# A minibinder against a YjcQ family protein

The surface we are looking at belongs to a YjcQ family protein from Priestia. It runs from a loop and neighboring helices across a pair of strands, mixing hydrophobic side chains with arginine and lysine. Every structure here is computed, and every outcome reflects a prediction rather than a measured affinity.

Here is the target: MNREKIRYSILKEIDNGNRPLHTEYEITQNEFCDIIQNFIDEGLLANAKVERMGSNKRVALIKGSRVTTEGKEYLSKNTAWSKAYSLAKEIRDWVK

And here is our 81-residue starting binder: MSIEEVIEKLKEAEKEIEKLLKEGDKEKAKEFLENFVKELREKVSKELADVAEDVFIFMVYDGMDGKESTEFLIKYVKKNN

Structure prediction before any mutation:
Amino acid sequence: MNREKIRYSILKEIDNGNRPLHTEYEITQNEFCDIIQNFIDEGLLANAKVERMGSNKRVALIKGSRVTTEGKEYLSKNTAWSKAYSLAKEIRDWVK
Amino acid sequence: MSIEEVIEKLKEAEKEIEKLLKEGDKEKAKEFLENFVKELREKVSKELADVAEDVFIFMVYDGMDGKESTEFLIKYVKKNN
Repeated sequence: MNREKIRYSILKEIDNGNRPLHTEYEITQNEFCDIIQNFIDEGLLANAKVERMGSNKRVALIKGSRVTTEGKEYLSKNTAWSKAYSLAKEIRDWVK
Repeated sequence: MSIEEVIEKLKEAEKEIEKLLKEGDKEKAKEFLENFVKELREKVSKELADVAEDVFIFMVYDGMDGKESTEFLIKYVKKNN
């Protein structure tokens, strides 16, 4: 899956109040954590943290986080990915 | 609920999740996690429930070690008390 589609989908799921899972996008836990850290660094996601967990793994603490105004602008301006997200969501709806 | 009771519940939850995963019952582990998070949210706090969900998701979906997950949560509980 295209990395930009993955980034958009993850942020959109968070904005919808869902908890995206790295396995839904066939990416590793570390790749998921990198994406979340990038959102934090870019100012797109608030009240989230990526923390190290003993065995060289990381955990993304994103439940209860929120997409910032900048993040919502990012989502609204990427209309092509909005269509792709809607299709991917429809396919995965039954998993929730 | 006392901090000691919360810690014991976290340890018990970790053991049950590990047991279910070892038995190959991934769907039951998912259901247990959902119910446990709901219990934490109702009886302890939304904040702890959120963190516990984020941490235990990696046990259920990525096979992360339960001991490290539990140690992280215990540290979190003690820090925020």

The binder's helix 3 lies along target R19, L21, H22 and L61 through K63, while the following loop and helix 4 reach target M53 and K57. We compare each mutant with the parent, the best design so far.

## D54->E/D62->S

Predicted affinity for the D54->E/D62->S mutant goes down. In helix 3, binder D54 forms a salt bridge with target R19 and hydrogen bonds to the backbone of target I62 and K63, while binder D62 hydrogen bonds to target H22. The mutant has no reliable pose, and we cannot separate the two mutations.

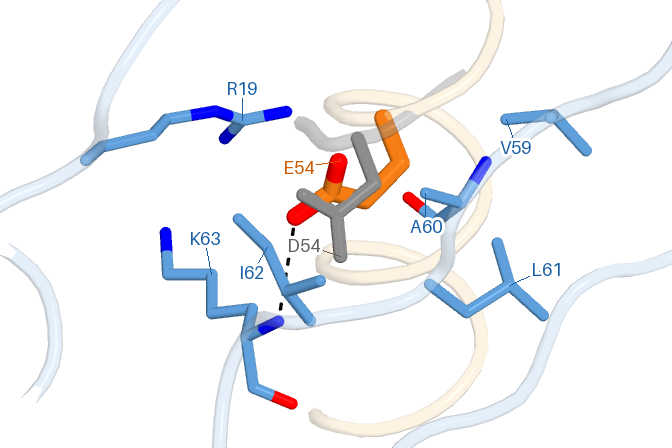
D54->E near target R19, I62 and K63, with the old side chain gray, the new one orange and target residues blue. In every panel, a dashed line is a polar contact in that particular model; the description keeps to bonds found in a majority of the models.

## R41->T/E53->D/E68->F

Modelled binding after R41->T/E53->D/E68->F is much weaker. In the parent, E53 in helix 3 rests against target K63, R41 in helix 2 grazes it, and E68 in helix 4 skims target M53 through S55. No convincing pose emerges, and any of the three could be responsible.

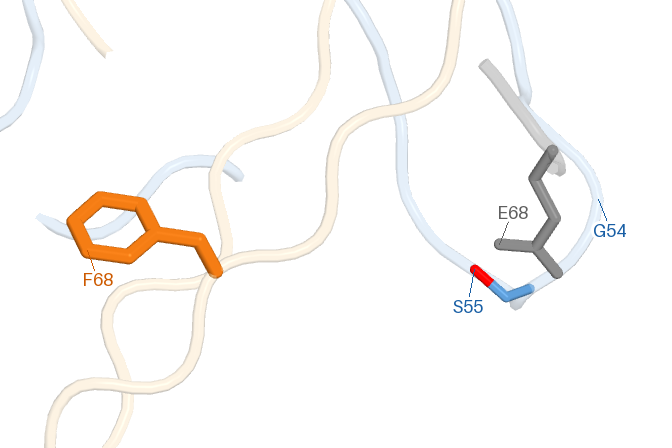
E68->F near target G54 and S55, with the mutant laid onto the parent's pose.

## S69->Q

In this binder, S69->Q has little effect on predicted binding. The longer helix 4 side chain settles against target M53, which serine only brushes. But binder M64 loses M53 and binder F72 loses target V59, perhaps cancelling the gain.

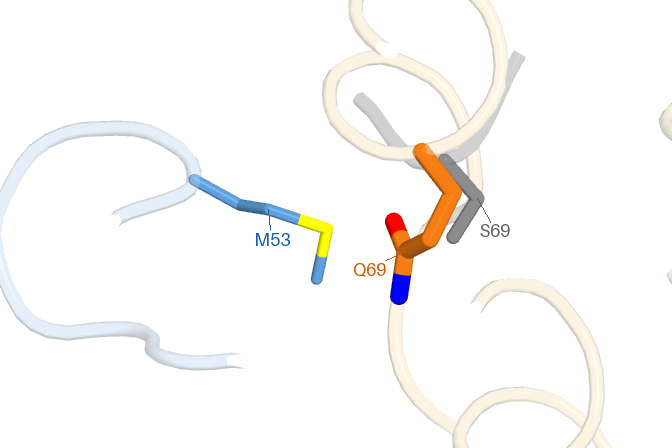
S69->Q beside target M53.

## Y61->E

With Y61->E in place, computed binding stays about level. Glutamate leans on target L21 from helix 3 just as tyrosine does, suggesting that the ring is dispensable here.

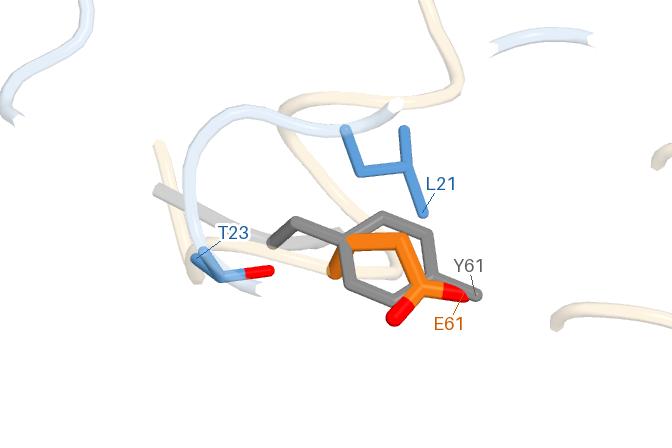
Y61->E beside target L21 and T23.

## F58->S

F58->S is predicted to be favorable for binding. The helix 3 phenylalanine presses on target H22, Q29 and V59, whereas serine only skims the last two, and binder F72 also loses V59. Fewer contacts don't explain a gain, though the ring may crowd this partly polar spot. This becomes our parent.

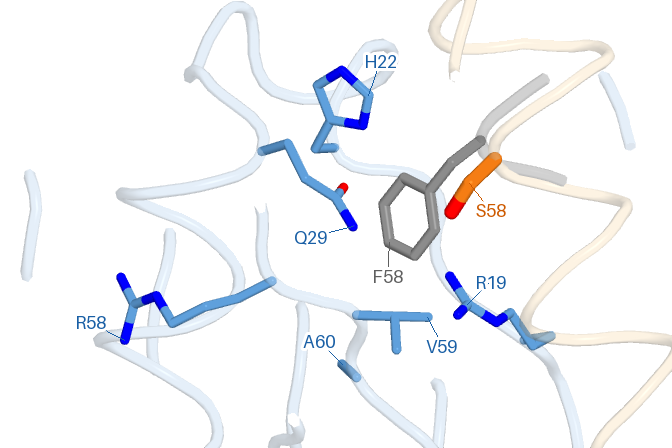
F58->S near target H22, Q29 and V59.

## K75->A

Predicted affinity for the K75->A mutant stays about the same. Neither side chain at this helix 4 position makes lasting contact with the target.

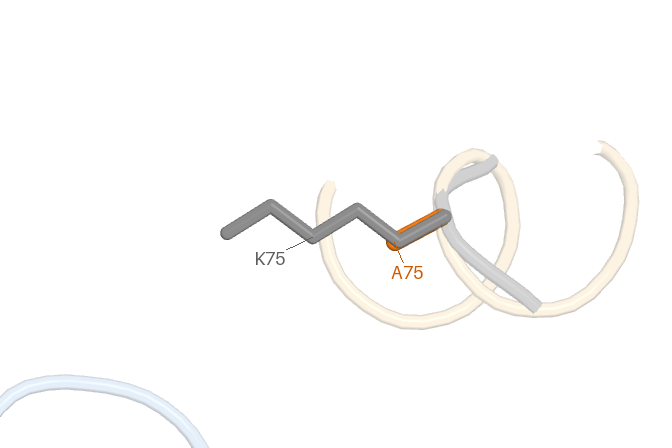
K75->A, with no target residue close enough to draw.

## D54->Q

Expected binding after D54->Q is far weaker, and the pose becomes uncertain. Glutamine can still hydrogen bond, but it lacks the charge that pairs binder D54 with target R19, a likely reason for the loss.

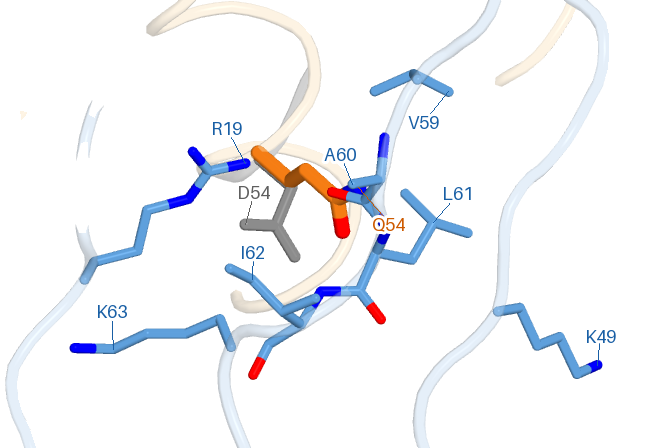
D54->Q near target R19 and K63, with the mutant laid onto the parent's pose.

## D54->N

D54->N impairs predicted binding. Asparagine keeps aspartate's size, yet loses the salt bridge and backbone hydrogen bonds, merely brushing target R19, L21 and Q29. Helix 3 rearranges its contacts, with binder E53 moving from target K63 to L21. Again, charge seems to matter.

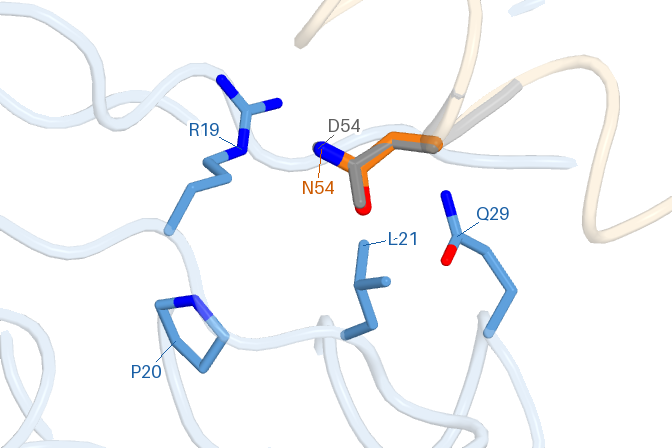
D54->N near target R19, L21 and Q29, with the old binder laid onto the new pose.

## E47->K/S69->Q

With E47->K/S69->Q in place, modelled binding rises. Position 47, in helix 3, has no persistent target contact before or after. Binder Q69 again meets target M53 as binder M64 lets go, and binder E68 gains a salt bridge to target K57. S69->Q alone changed little on an earlier parent, but we cannot assign the credit here. We carry both forward.

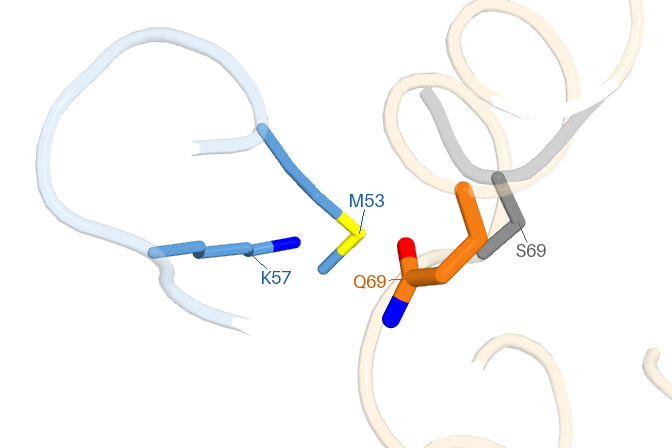
S69->Q beside target M53 and K57.

## K75->A

On this parent, K75->A is predicted to be unfavorable for binding. The position still stays clear of the target, so contacts don't explain why a previously neutral mutation now costs something.

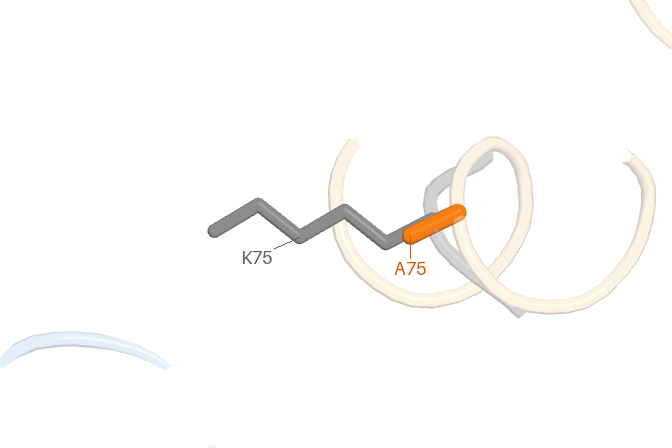
K75->A, with no target residue within drawing range.

## Y61->S

Predicted affinity for the Y61->S mutant is about unchanged. Serine trades packing on target L21 for glancing contact with L21, H22 and T23, and binder I57 loses target R19. This parent apparently tolerates a small side chain here.

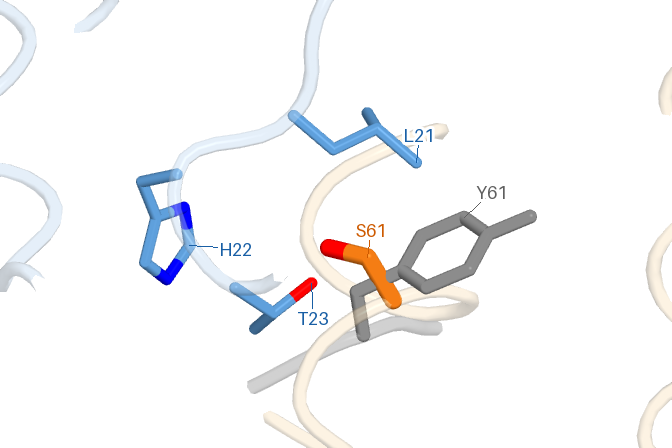
Y61->S beside target L21, H22 and T23.

## D54->V/D62->Q

Computed binding after D54->V/D62->Q is much weaker, with no dependable pose. Valine's side chain can neither pair with target R19 nor hydrogen bond to the target backbone. That fits the earlier losses, although replacing the aspartate facing target H22 may contribute.

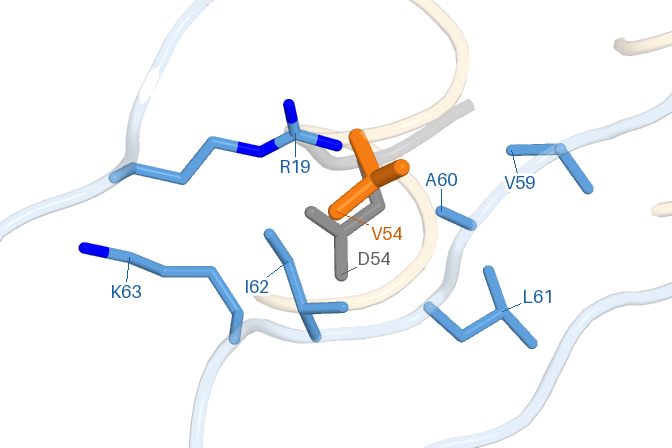
D54->V near target R19, I62 and K63, with the mutant laid onto the parent's pose.

## D50->N/D54->E/M64->E

D50->N/D54->E/M64->E greatly improves predicted binding. In helix 3, N50 keeps aspartate's contact with target K63. Binder E54 retains the salt bridge and backbone hydrogen bonds, and adds packing against target R19 and I62. In the loop, E64 adds a salt bridge to methionine's contact with target K57.

Elsewhere, binder E53 pairs with target K63 and binder V55 reaches target M53, although binder R41 brings a like charge near K63. Acids meeting basic residues plausibly help, but no mutation is isolated. Notice that D54->E also appears in our first mutant, so context matters. All three enter the parent.

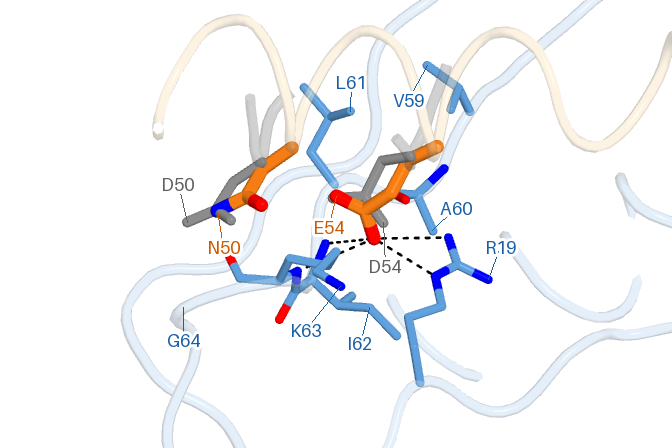
D54->E and D50->N near target R19 and L61 through K63.

## Y61->H/E68->D

With Y61->H/E68->D in place, expected binding falls sharply. Histidine only grazes target L21 and T23, where tyrosine packs. The shorter D68 keeps the salt bridge to target K57 but loses G54 and the hydrogen bond to the S55 backbone. The pose shifts, and binder E54 and I57 lose packing on target R19. Earlier tolerance at position 61 makes 68 the likelier cause, though that is an inference.

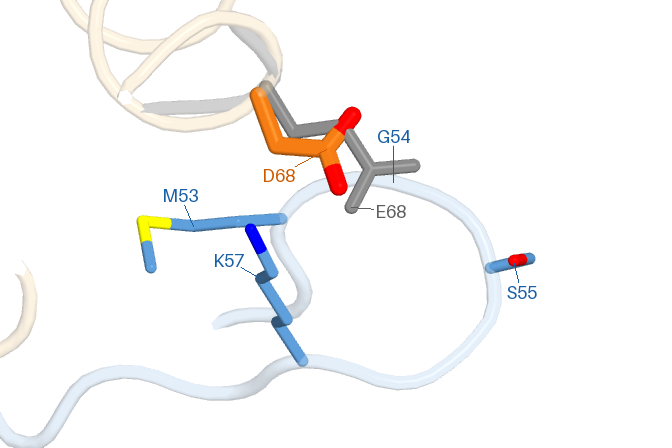
E68->D beside target M53, G54, S55 and K57.

## K67->I

K67->I is predicted to be highly unfavorable for binding, leaving no trustworthy pose. This helix 4 lysine has no regular target contact, so the interface offers no explanation. A branched, hydrophobic residue might disturb the binder's helix.

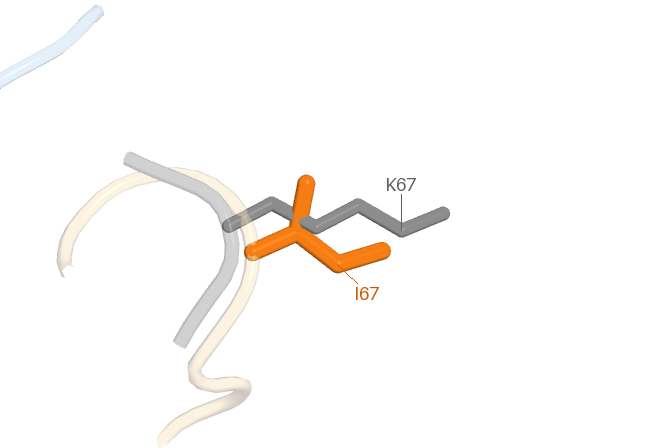
K67->I, with no target residue near enough to show.

## I3->V/E54->D/F56->Y

Predicted affinity for the I3->V/E54->D/F56->Y mutant drops steeply. Binder positions 3, in helix 1, and 56, in helix 3, stay off the target. Aspartate keeps the salt bridge to target R19 but no longer packs against it. Binder V55 loses target M53, and binder D62 loses packing on target H22.

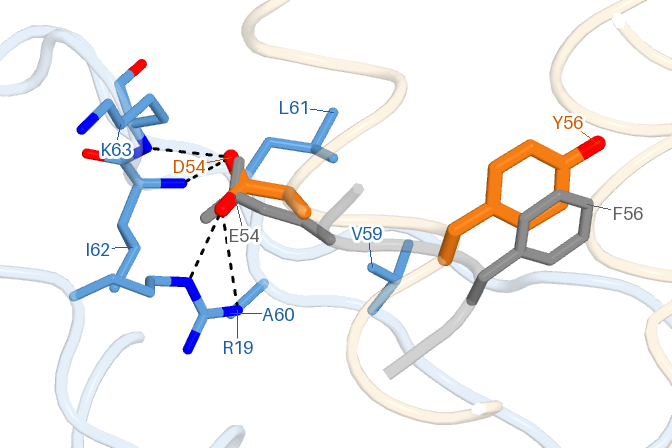
E54->D and F56->Y, with target R19 and V59 through K63.

## R41->K/E54->D

Modelled binding after R41->K/E54->D is far weaker. Lysine takes binder position 41 away from target K63, which should ease repulsion. But D54 packs less extensively, binder E53 loses its salt bridge to K63, and binder V55 loses target M53 and V59.

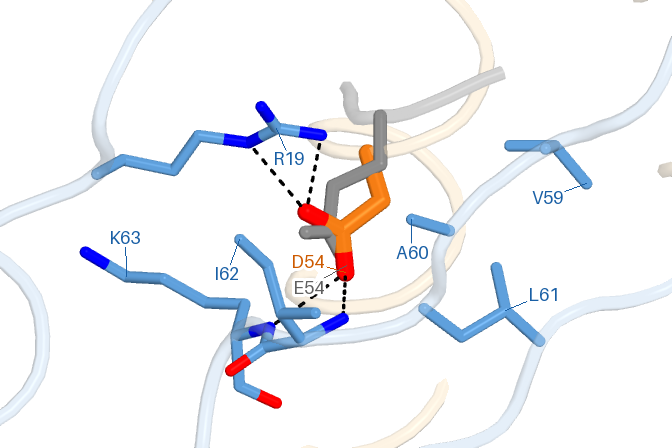
E54->D near target R19, L61 and K63.

## L10->I/E54->D

L10->I/E54->D severely impairs predicted binding. Position 10, in helix 1, stays away from the target, while binder V55 again loses target M53 and V59. E54->D never appears alone, but its recurring losses suggest that glutamate's extra reach helps seat helix 3 in this parent.

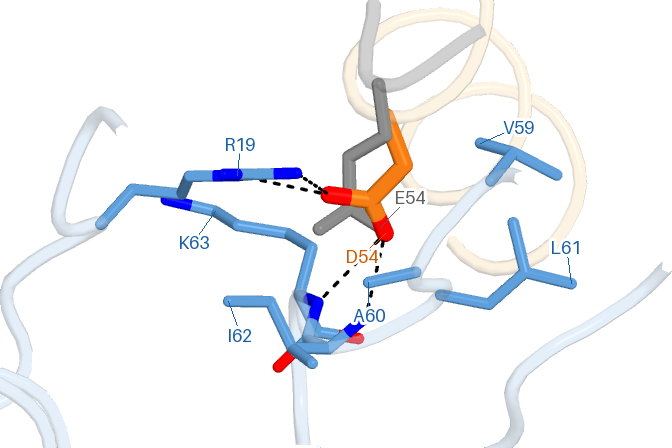
E54->D beside target R19 and A60 through K63.

## What this target wants

The best design carries E47->K/D50->N/D54->E/F58->S/M64->E/S69->Q. Its modelled interface is confident, and it is predicted to bind far better than the start.

Its sequence is: MSIEEVIEKLKEAEKEIEKLLKEGDKEKAKEFLENFVKELREKVSKKLANVAEEVFISMVYDGEDGKEQTEFLIKYVKKNN

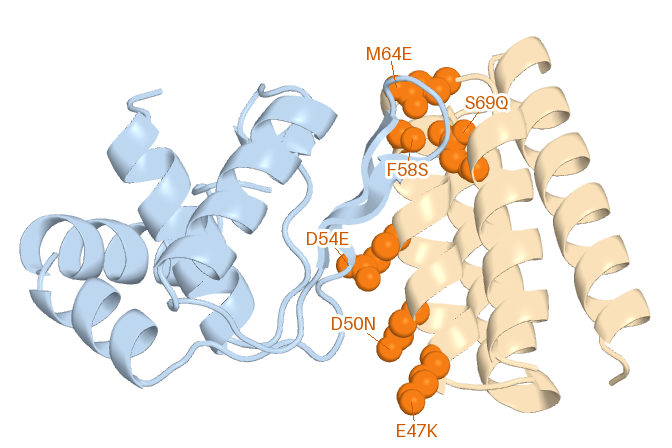
The final complex, with the target pale blue, the binder pale orange and side chains that differ from the start as orange spheres.

The predictions favor an acid at binder position 54, preferably glutamate in the final setting, pairing with target R19 and hydrogen bonding to the backbone of target I62 and K63. They also favor a design with acids facing the target's lysines: binder E53 at K63, and binder E64 and E68 at K57. Binder D62 hydrogen bonds to target H22, though it is never tested alone.

Around these polar contacts, binder V55, Q69 and F72 cover target M53, and binder I57 covers target L21. Small, polar serine is preferred to phenylalanine at binder position 58, while 61 accepts glutamate or serine on earlier parents.

The predictions argue against neutral residues at binder position 54 and, less directly, against shortening E68. They also favor keeping binder K67 and K75, even though neither holds on to the target.